# Mutations in an antibody Fv modelled against a copper chaperone

A histidine flanked by the cysteines of a metal-binding motif marks one end of this site on the Dermatophilus congolensis copper chaperone. The site continues along a helix and the strand beside it. All structures and outcomes here are computed, and no affinity is measured.

Target: MNTTDITISGMTCGHCTSAVTSELLEVENISGVDIVLVAGGDSSVKITHEGSLDEGAVRAAVAEAGDYSVSF

Starting Fv: VH: QVHLVQSGAEVKEPGSSVTVSCKASGGLSSSSVISWVRQAPGQGLEWMGGIIRRNGAATSAQRFQGRVTFTADESTTTVYMDLSSLRSDDTAVYYCARSILYTIAEENEEALFPFNSWGQGTLVTVSS VL: EIVMTQSPATLSLSSGERATLSCRASRSVDDYLAWYQQKPGQAPRLLIYDASNRMTGFSARFAGSGSGTEFTLTISSLQSEDSAIYYCQQYEEPPIVTFGQGTKVEIK

Folding the sequences together gives this model.
Amino acid sequence: MNTTDITISGMTCGHCTSAVTSELLEVENISGVDIVLVAGGDSSVKITHEGSLDEGAVRAAVAEAGDYSVSF
Amino acid sequence: QVHLVQSGAEVKEPGSSVTVSCKASGGLSSSSVISWVRQAPGQGLEWMGGIIRRNGAATSAQRFQGRVTFTADESTTTVYMDLSSLRSDDTAVYYCARSILYTIAEENEEALFPFNSWGQGTLVTVSS
Amino acid sequence: EIVMTQSPATLSLSSGERATLSCRASRSVDDYLAWYQQKPGQAPRLLIYDASNRMTGFSARFAGSGSGTEFTLTISSLQSEDSAIYYCQQYEEPPIVTFGQGTKVEIK
Repeated sequence: MNTTDITISGMTCGHCTSAVTSELLEVENISGVDIVLVAGGDSSVKITHEGSLDEGAVRAAVAEAGDYSVSF
Repeated sequence: QVHLVQSGAEVKEPGSSVTVSCKASGGLSSSSVISWVRQAPGQGLEWMGGIIRRNGAATSAQRFQGRVTFTADESTTTVYMDLSSLRSDDTAVYYCARSILYTIAEENEEALFPFNSWGQGTLVTVSS
Repeated sequence: EIVMTQSPATLSLSSGERATLSCRASRSVDDYLAWYQQKPGQAPRLLIYDASNRMTGFSARFAGSGSGTEFTLTISSLQSEDSAIYYCQQYEEPPIVTFGQGTKVEIK
């Protein structure tokens, strides 16, 4: 089990965090998502996963949830 | 995704206790909450309580307080539900389920992503 | 405690009809309302979260709406695979949750 810290910018409310979580959990090797929401700013996200994390898959999942910026 | 695998079916006598385990393959994040929901034959879903991975805090529905205990091992891949003083109306399928508890920084509040993964269920039969 | 009341208890419709399921909370739960689908012999599946957000893997025929105390799940064109029991669940004061008693949807 590994963790990867990312930053997601532009989330504004708890519904945004739930949508991002729902999409990230669809990525096969992701088992957990920890989010501390900073509304309208840079929110801290910790992804729990097996093996290596596919950055492209993460960006695609976040894009499904909304128009947010992802920093690795 | 996390996969939740529960221990096998149990047949118990009234007055005894049962332990049902729930193992999360792939591990559990700190924000994970593992809850227990039971379903008597032909009946609806009934939340029993659960345990928060982050701090090990357990919450029980009031109707089960004094009879149910939720624990997790140190590795935090397996959680347990212990139900004591069994009676015939405790006959049910017992599910574990995972939710995720977020922090909302400027509100100092928590919000929940609901049960997004469920175990296969464990039938506990309490015979007379 | 927040009581969730579902109606009707059973909804028996023909294939292709519109199903409307209701869920009412004894006090406001804002948008913190989920719907689950449970087929015989299976664990429940999360269908809708935060009142209106449909989970991946469910048809666009499913739509959730409402806020506060009144919520609706709509199935726009009922298919045979939609026969199941549907439960609403509030999570306004986590980690505490409560379920409605369920609505059984069946094809006549």

Numbering runs sequentially along each chain. Each variant is built from, and compared with, the incumbent, the best design so far.

## Heavy-chain Tyr102Arg

With heavy-chain Tyr102Arg, the predicted hold on the target loosens. This CDR-H3 tyrosine rests against target Thr17, Ser18, Thr21 and Ile35 and hydrogen-bonds to Thr21. The variant cannot be placed reliably, and a flexible, charged arginine probably suits this uncharged patch poorly.

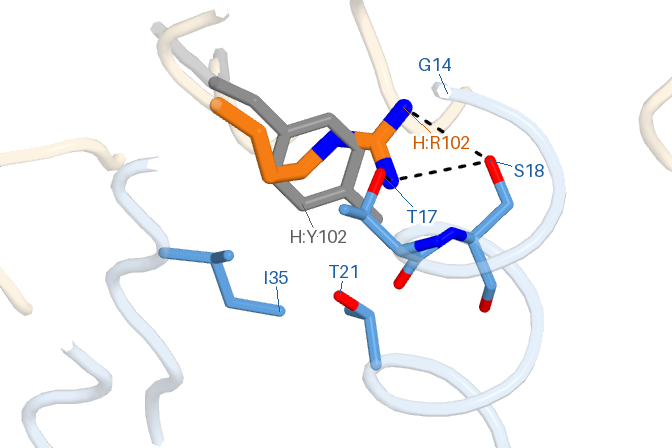
Heavy-chain Tyr102Arg near target Thr17, Ser18, Thr21 and Ile35, with the old side chain gray, the new orange and target residues blue. The close-ups each come from a single predicted structure, whose polar contacts are dashed; only those that persist from model to model count as bonds in the text.

## Light-chain Asp31Glu

Light-chain Asp31Glu seems binding-neutral in the model. The CDR-L1 aspartate lies against target His15, whereas the longer glutamate only grazes it, suggesting that this close contact is dispensable. The incumbent stays.

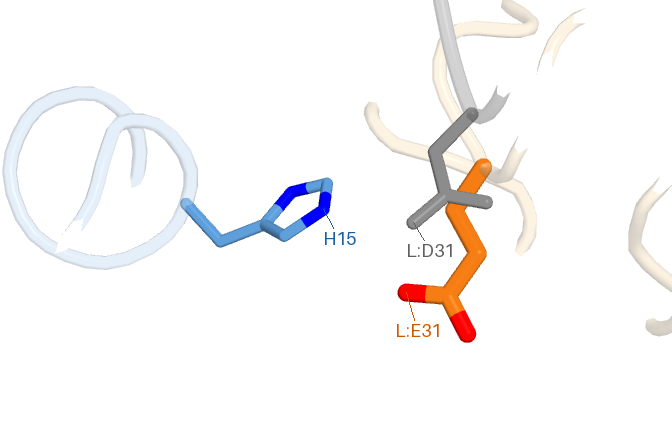
Light-chain Asp31Glu beside target His15.

## Heavy-chain Gly27Ile and Ile104Arg, light-chain Asp50Phe

The binder is altered by heavy-chain Gly27Ile and Ile104Arg and light-chain Asp50Phe. Its predicted grip loosens sharply, and no dependable pose emerges. In the incumbent, Gly27 skims target Met1 and Ser31, Ile104 meets target Leu37, and Asp50 hydrogen-bonds to target His15. Added bulk, charge against a leucine or the missing hydrogen-bond acceptor could each contribute.

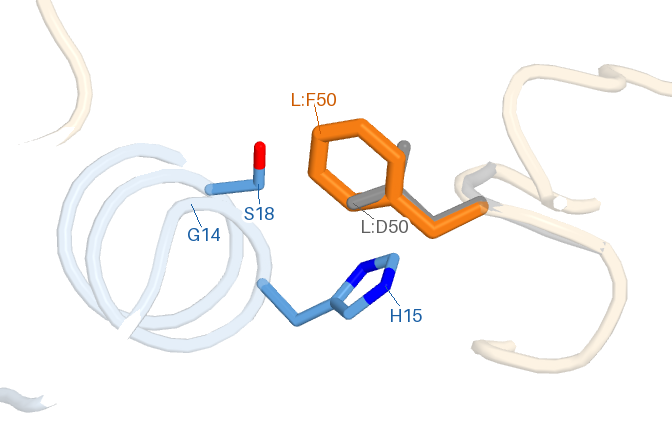
Light-chain Asp50Phe near target Gly14, His15 and Ser18, with the variant laid onto the incumbent's pose.

## Heavy-chain Leu28Tyr and Phe113Ile, light-chain Tyr49His

Heavy-chain Leu28Tyr and Phe113Ile with light-chain Tyr49His greatly weaken predicted binding, leaving the pose uncertain. Leu28 has no steady contact, but the aromatic residues cover the target helix: Phe113 at Ser18, Thr21 and Ser22, and framework Tyr49 at Ser18, Ala19 and Ser22. Smaller replacements may cover this shallow surface less well.

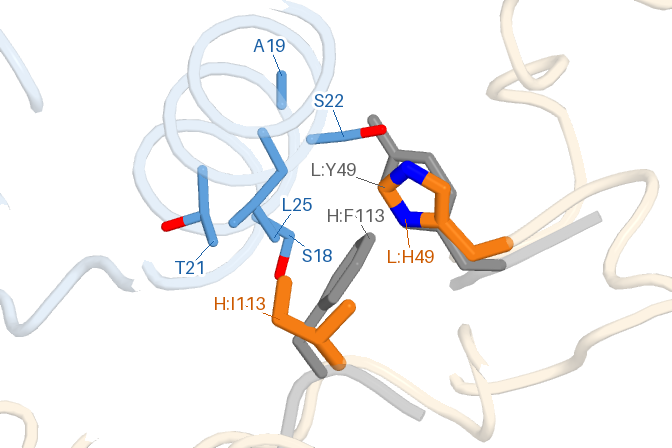
Heavy-chain Phe113Ile and light-chain Tyr49His near target Ser18, Ala19, Thr21 and Ser22.

## Heavy-chain Ser31Arg, Arg98Leu and Ile100Thr

With heavy-chain Ser31Arg, Arg98Leu and Ile100Thr, the modelled hold loosens greatly, and placement is unreliable. In the incumbent, Ser31 hydrogen-bonds to target Asp34, Arg98 bonds to the backbone of target Ser31, and Ile100 brushes target Thr21, Leu25 and Val33. Leucine cannot make the arginine's bond, but no mutation can be singled out.

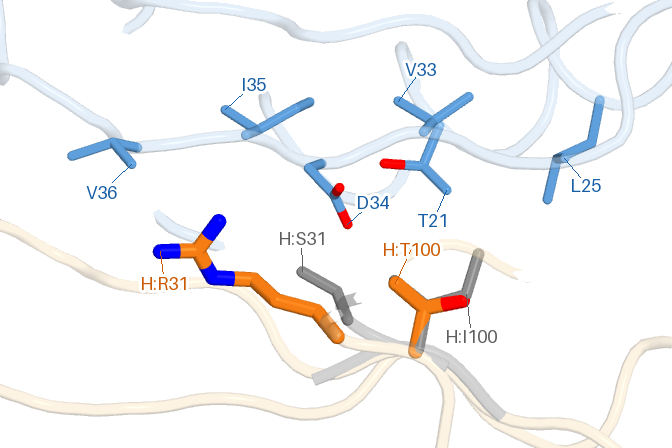
Heavy-chain Ser31Arg and Ile100Thr near target Thr21, Leu25, Val33 and Asp34.

## Heavy-chain Ala105Val and Glu106Ile, light-chain Asp50Asn

Heavy-chain Ala105Val and Glu106Ile with light-chain Asp50Asn seem to hurt modelled binding. Val105 keeps the backbone bond to target Leu37 and adds packing there, while Ile106 loses the glutamate's faint contacts. Asn50 stays against target His15 but moves its hydrogen bond from there to target Ser18. Heavy-chain Tyr102 and light-chain Tyr49 also lose some helix contact, so the cause remains open.

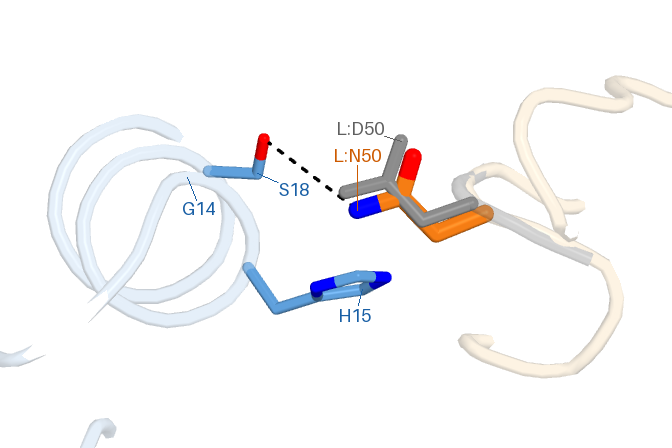
Light-chain Asp50Asn near target His15 and Ser18.

## Heavy-chain Ser31Asn and Ile100Leu, light-chain Thr56Ser

The binder takes heavy-chain Ser31Asn and Ile100Leu and light-chain Thr56Ser. Its predicted grip tightens, and this variant becomes the incumbent. Asn31 still lies against target Asp34 but hydrogen-bonds instead to the backbone of target Val33, plausibly because its amide reaches farther. Leu100 remains a glancing contact, and Ser56 turns packing against target Glu26 into a hydrogen bond. Heavy-chain Ser30 loses its bond to target Asp34. Credit belongs to the set.

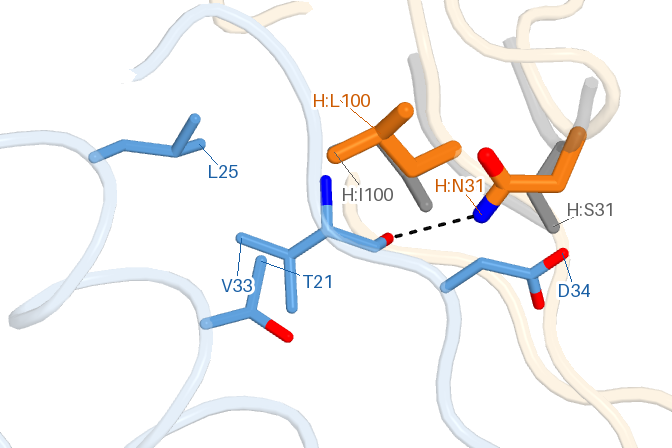
Heavy-chain Ser31Asn and Ile100Leu near target Thr21, Leu25, Val33 and Asp34.

## Heavy-chain Tyr102Phe

Heavy-chain Tyr102Phe leaves predicted binding about unchanged and is not retained. The tyrosine's hydrogen bonds, now to target Thr17 and Ser18, disappear, while phenylalanine settles against target Thr21 and Ile35. The ring appears to matter more than its hydroxyl.

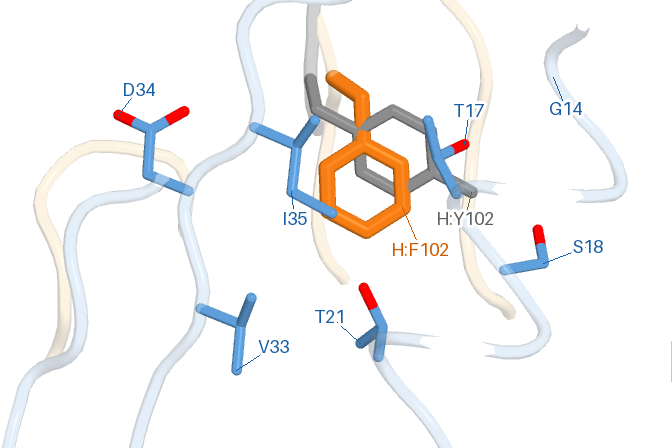
Heavy-chain Tyr102Phe near target Thr17, Ser18, Thr21 and Ile35.

## Heavy-chain Ser29Thr and Leu100Gly, light-chain Tyr49Phe

With heavy-chain Ser29Thr and Leu100Gly and light-chain Tyr49Phe, the computed hold loosens markedly, and the pose is unresolved. Ser29 and Leu100 touch the target only lightly in the incumbent, while Tyr49 covers target Ser18, Ala19 and Ser22. Removing the leucine side chain or the tyrosine hydroxyl might disturb the fit, but the effects cannot be separated.

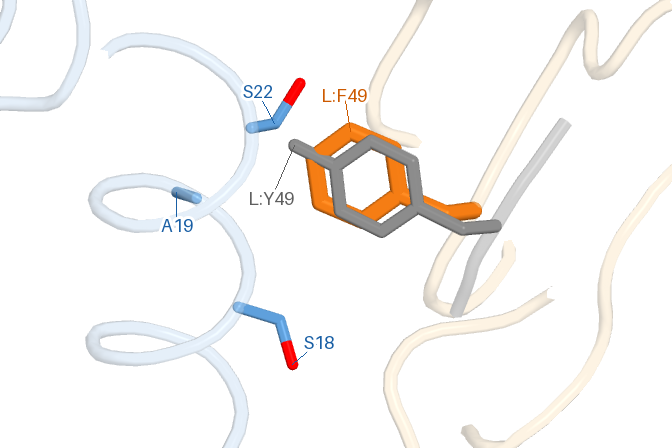
Light-chain Tyr49Phe near target Ser18, Ala19 and Ser22.

## Heavy-chain Ser99Gly, light-chain Asp31Asn and Ser56Thr

Heavy-chain Ser99Gly with light-chain Asp31Asn and Ser56Thr seems to help predicted binding, and all are carried forward. Position 99 makes no steady contact either way. Asn31 gives up the aspartate's hydrogen bond to target His15, and the restored Thr56 trades its bond to target Glu26 for packing. Heavy-chain Leu100 and Tyr102 gain contact with target Leu25 and Gly14, respectively, so glycine may let CDR-H3 settle differently, although it is not tested alone.

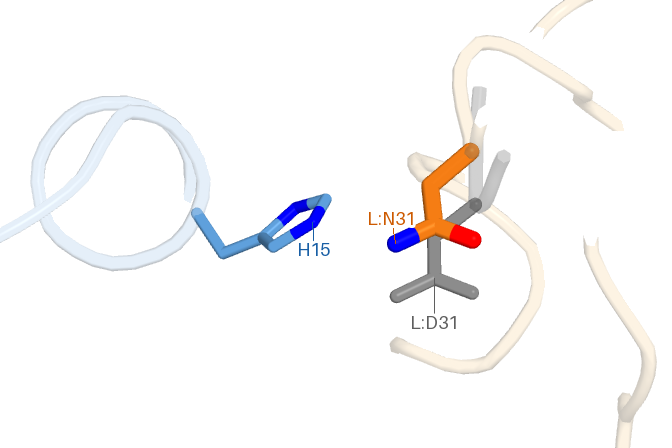
Light-chain Asp31Asn beside target His15.

## Heavy-chain Thr103Arg

The binder is altered by heavy-chain Thr103Arg. Its predicted grip loosens greatly. Both residues pair their backbone with target Ile35 and Leu37 and lie against target Val36, so the contacts do not explain the loss.

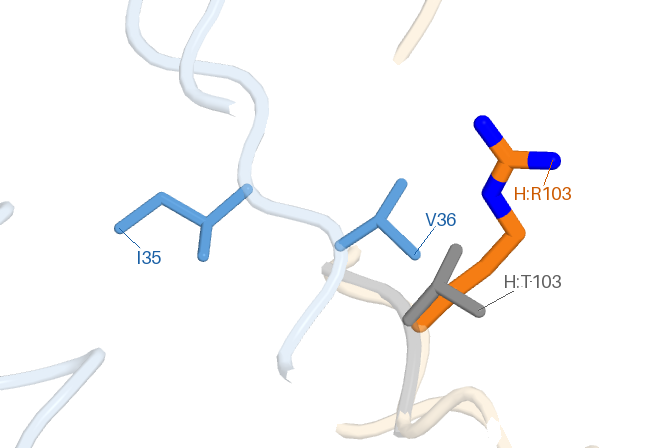
Heavy-chain Thr103Arg beside target Ile35 and Val36.

## Heavy-chain Asn116Tyr, light-chain Asn31Asp and Asn53Leu

Heavy-chain Asn116Tyr with light-chain Asn31Asp and Asn53Leu weakens predicted binding. Tyr116 presses against target Leu25, which the asparagine only skims. Asp31 regains its hydrogen bond to target His15, and position 53 stays marginal there. These added contacts leave the decline unexplained.

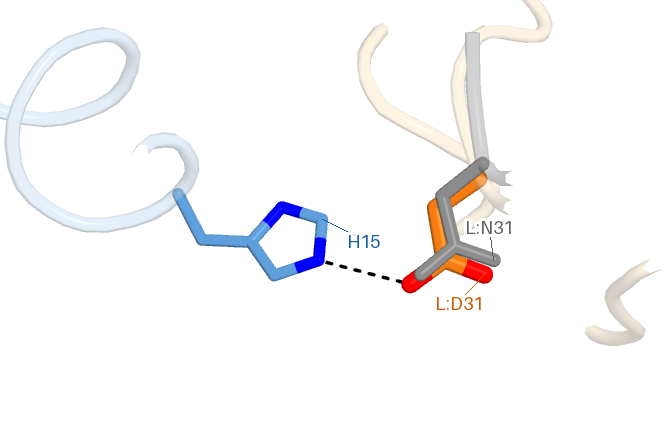
Light-chain Asn31Asp beside target His15.

## Heavy-chain Gly26Tyr, Ser29Thr and Tyr102Leu

With heavy-chain Gly26Tyr, Ser29Thr and Tyr102Leu, the modelled hold loosens. Tyr26 replaces a backbone bond to target Ser31 with packing against target Ser31 and Glu50, and Thr29 closes on target Gly32 and Thr48. Leu102 keeps target Thr17 and Ile35 but loses the bonds to target Gly14 and Ser18. Losing the ring may matter, though heavy-chain Gln1 and Leu100 also shed contacts.

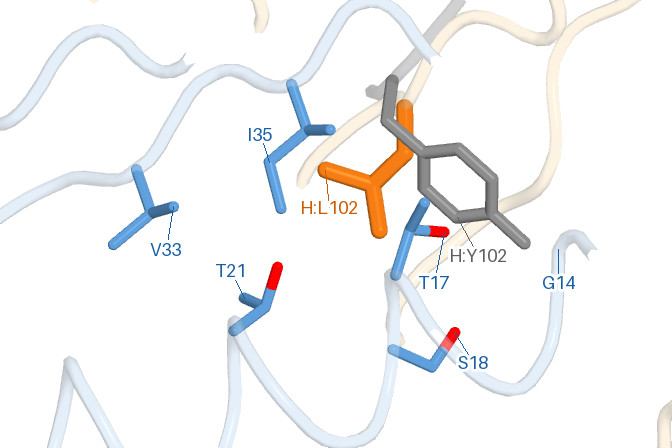
Heavy-chain Tyr102Leu near target Gly14, Thr17, Ser18 and Ile35.

## Heavy-chain Thr103Ala

Heavy-chain Thr103Ala seems to hurt predicted binding severely. The backbone pairing and the contact with target Val36 again survive. Since both a larger and a smaller residue fare poorly, threonine's particular shape and hydroxyl may support the strand-like pairing in ways the contacts do not reveal.

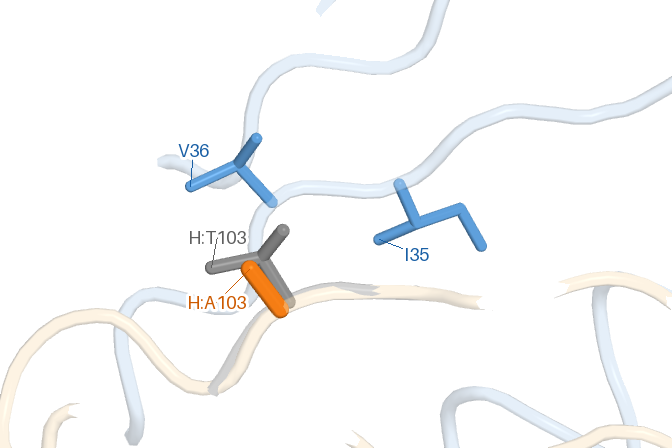
Heavy-chain Thr103Ala beside target Ile35 and Val36.

## Heavy-chain Gly27His, Tyr102Phe and Thr103Val

The binder takes heavy-chain Gly27His, Tyr102Phe and Thr103Val. Its computed grip loosens sharply, with no trustworthy pose. Tyr102Phe alone is neutral in an earlier incumbent, which points toward the other mutations. Histidine adds bulk near target Met1 and Ser31, and valine keeps threonine's branching but lacks its hydroxyl.

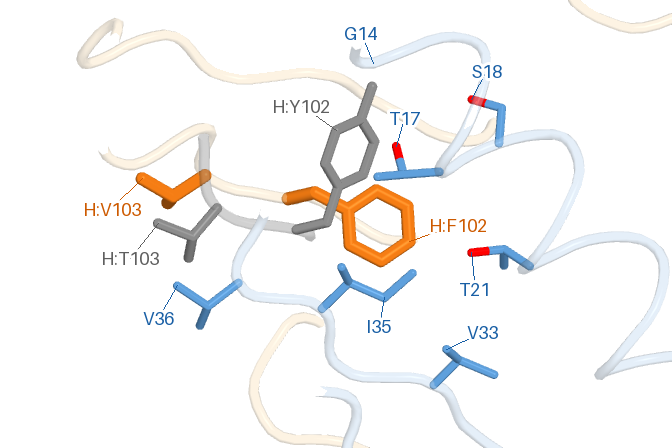
Heavy-chain Tyr102Phe and Thr103Val near target Thr17, Ser18, Ile35 and Val36.

## Heavy-chain Ala111Gly

Heavy-chain Ala111Gly strengthens predicted binding and is retained. Neither residue contacts the target steadily. Heavy-chain Phe113 gains contact with target Leu25, while heavy-chain Gly26 and Tyr102 lose hydrogen bonds. The effect is presumably indirect, with glycine allowing CDR-H3 to seat better on the helix.

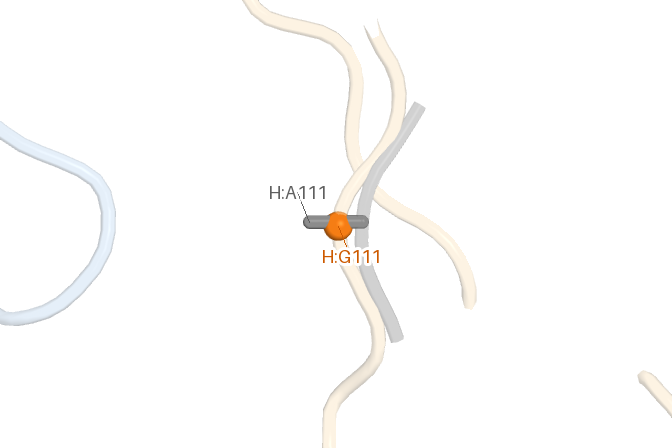
Heavy-chain Ala111Gly, with no target residue close enough to be drawn.

## The resulting design

This last variant is the best overall, with a confidently modelled interface and predicted binding far better than at the start. It carries heavy-chain Ser31Asn, Ser99Gly, Ile100Leu and Ala111Gly and light-chain Asp31Asn.

Final Fv: VH: QVHLVQSGAEVKEPGSSVTVSCKASGGLSSNSVISWVRQAPGQGLEWMGGIIRRNGAATSAQRFQGRVTFTADESTTTVYMDLSSLRSDDTAVYYCARGLLYTIAEENEEGLFPFNSWGQGTLVTVSS VL: EIVMTQSPATLSLSSGERATLSCRASRSVDNYLAWYQQKPGQAPRLLIYDASNRMTGFSARFAGSGSGTEFTLTISSLQSEDSAIYYCQQYEEPPIVTFGQGTKVEIK

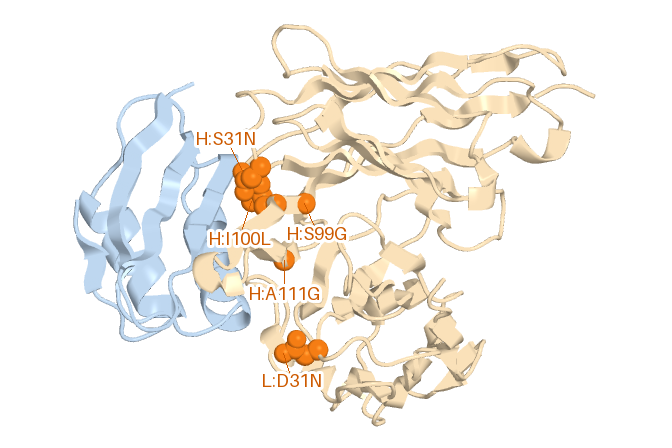
The whole final complex, with the target pale blue, the binder pale orange and side chains that differ from the start as orange spheres.

## What the target wants

Along the target strand, the predictions favor backbone pairing of heavy-chain residues 103 and 105 with Ile35 and Leu37. Thr103 is the clearest side-chain preference, and hydrophobic Ile104 sits beside it. Heavy-chain Gln1, Asn31 and Arg98 add bonds to the target backbone between Glu28 and Val33.

On the helix, they favor an aromatic ring at heavy-chain 102. The best design also covers target Ser18 through Leu25 with heavy-chain Phe113 and Leu100 and light-chain Tyr49, and meets target His15 with small polar hydrogen-bond partners, light-chain Asn31 and Asp50. Evidence for these comes largely from combined mutations. Glycine is favored away from the contact surface at heavy-chain 111, and possibly 99.

The predictions disfavor arginine at heavy-chain 102, arginine or alanine at 103 and, less certainly, bulky replacements for heavy-chain Gly26 and Gly27. Extra contacts alone do not reliably improve modelled binding.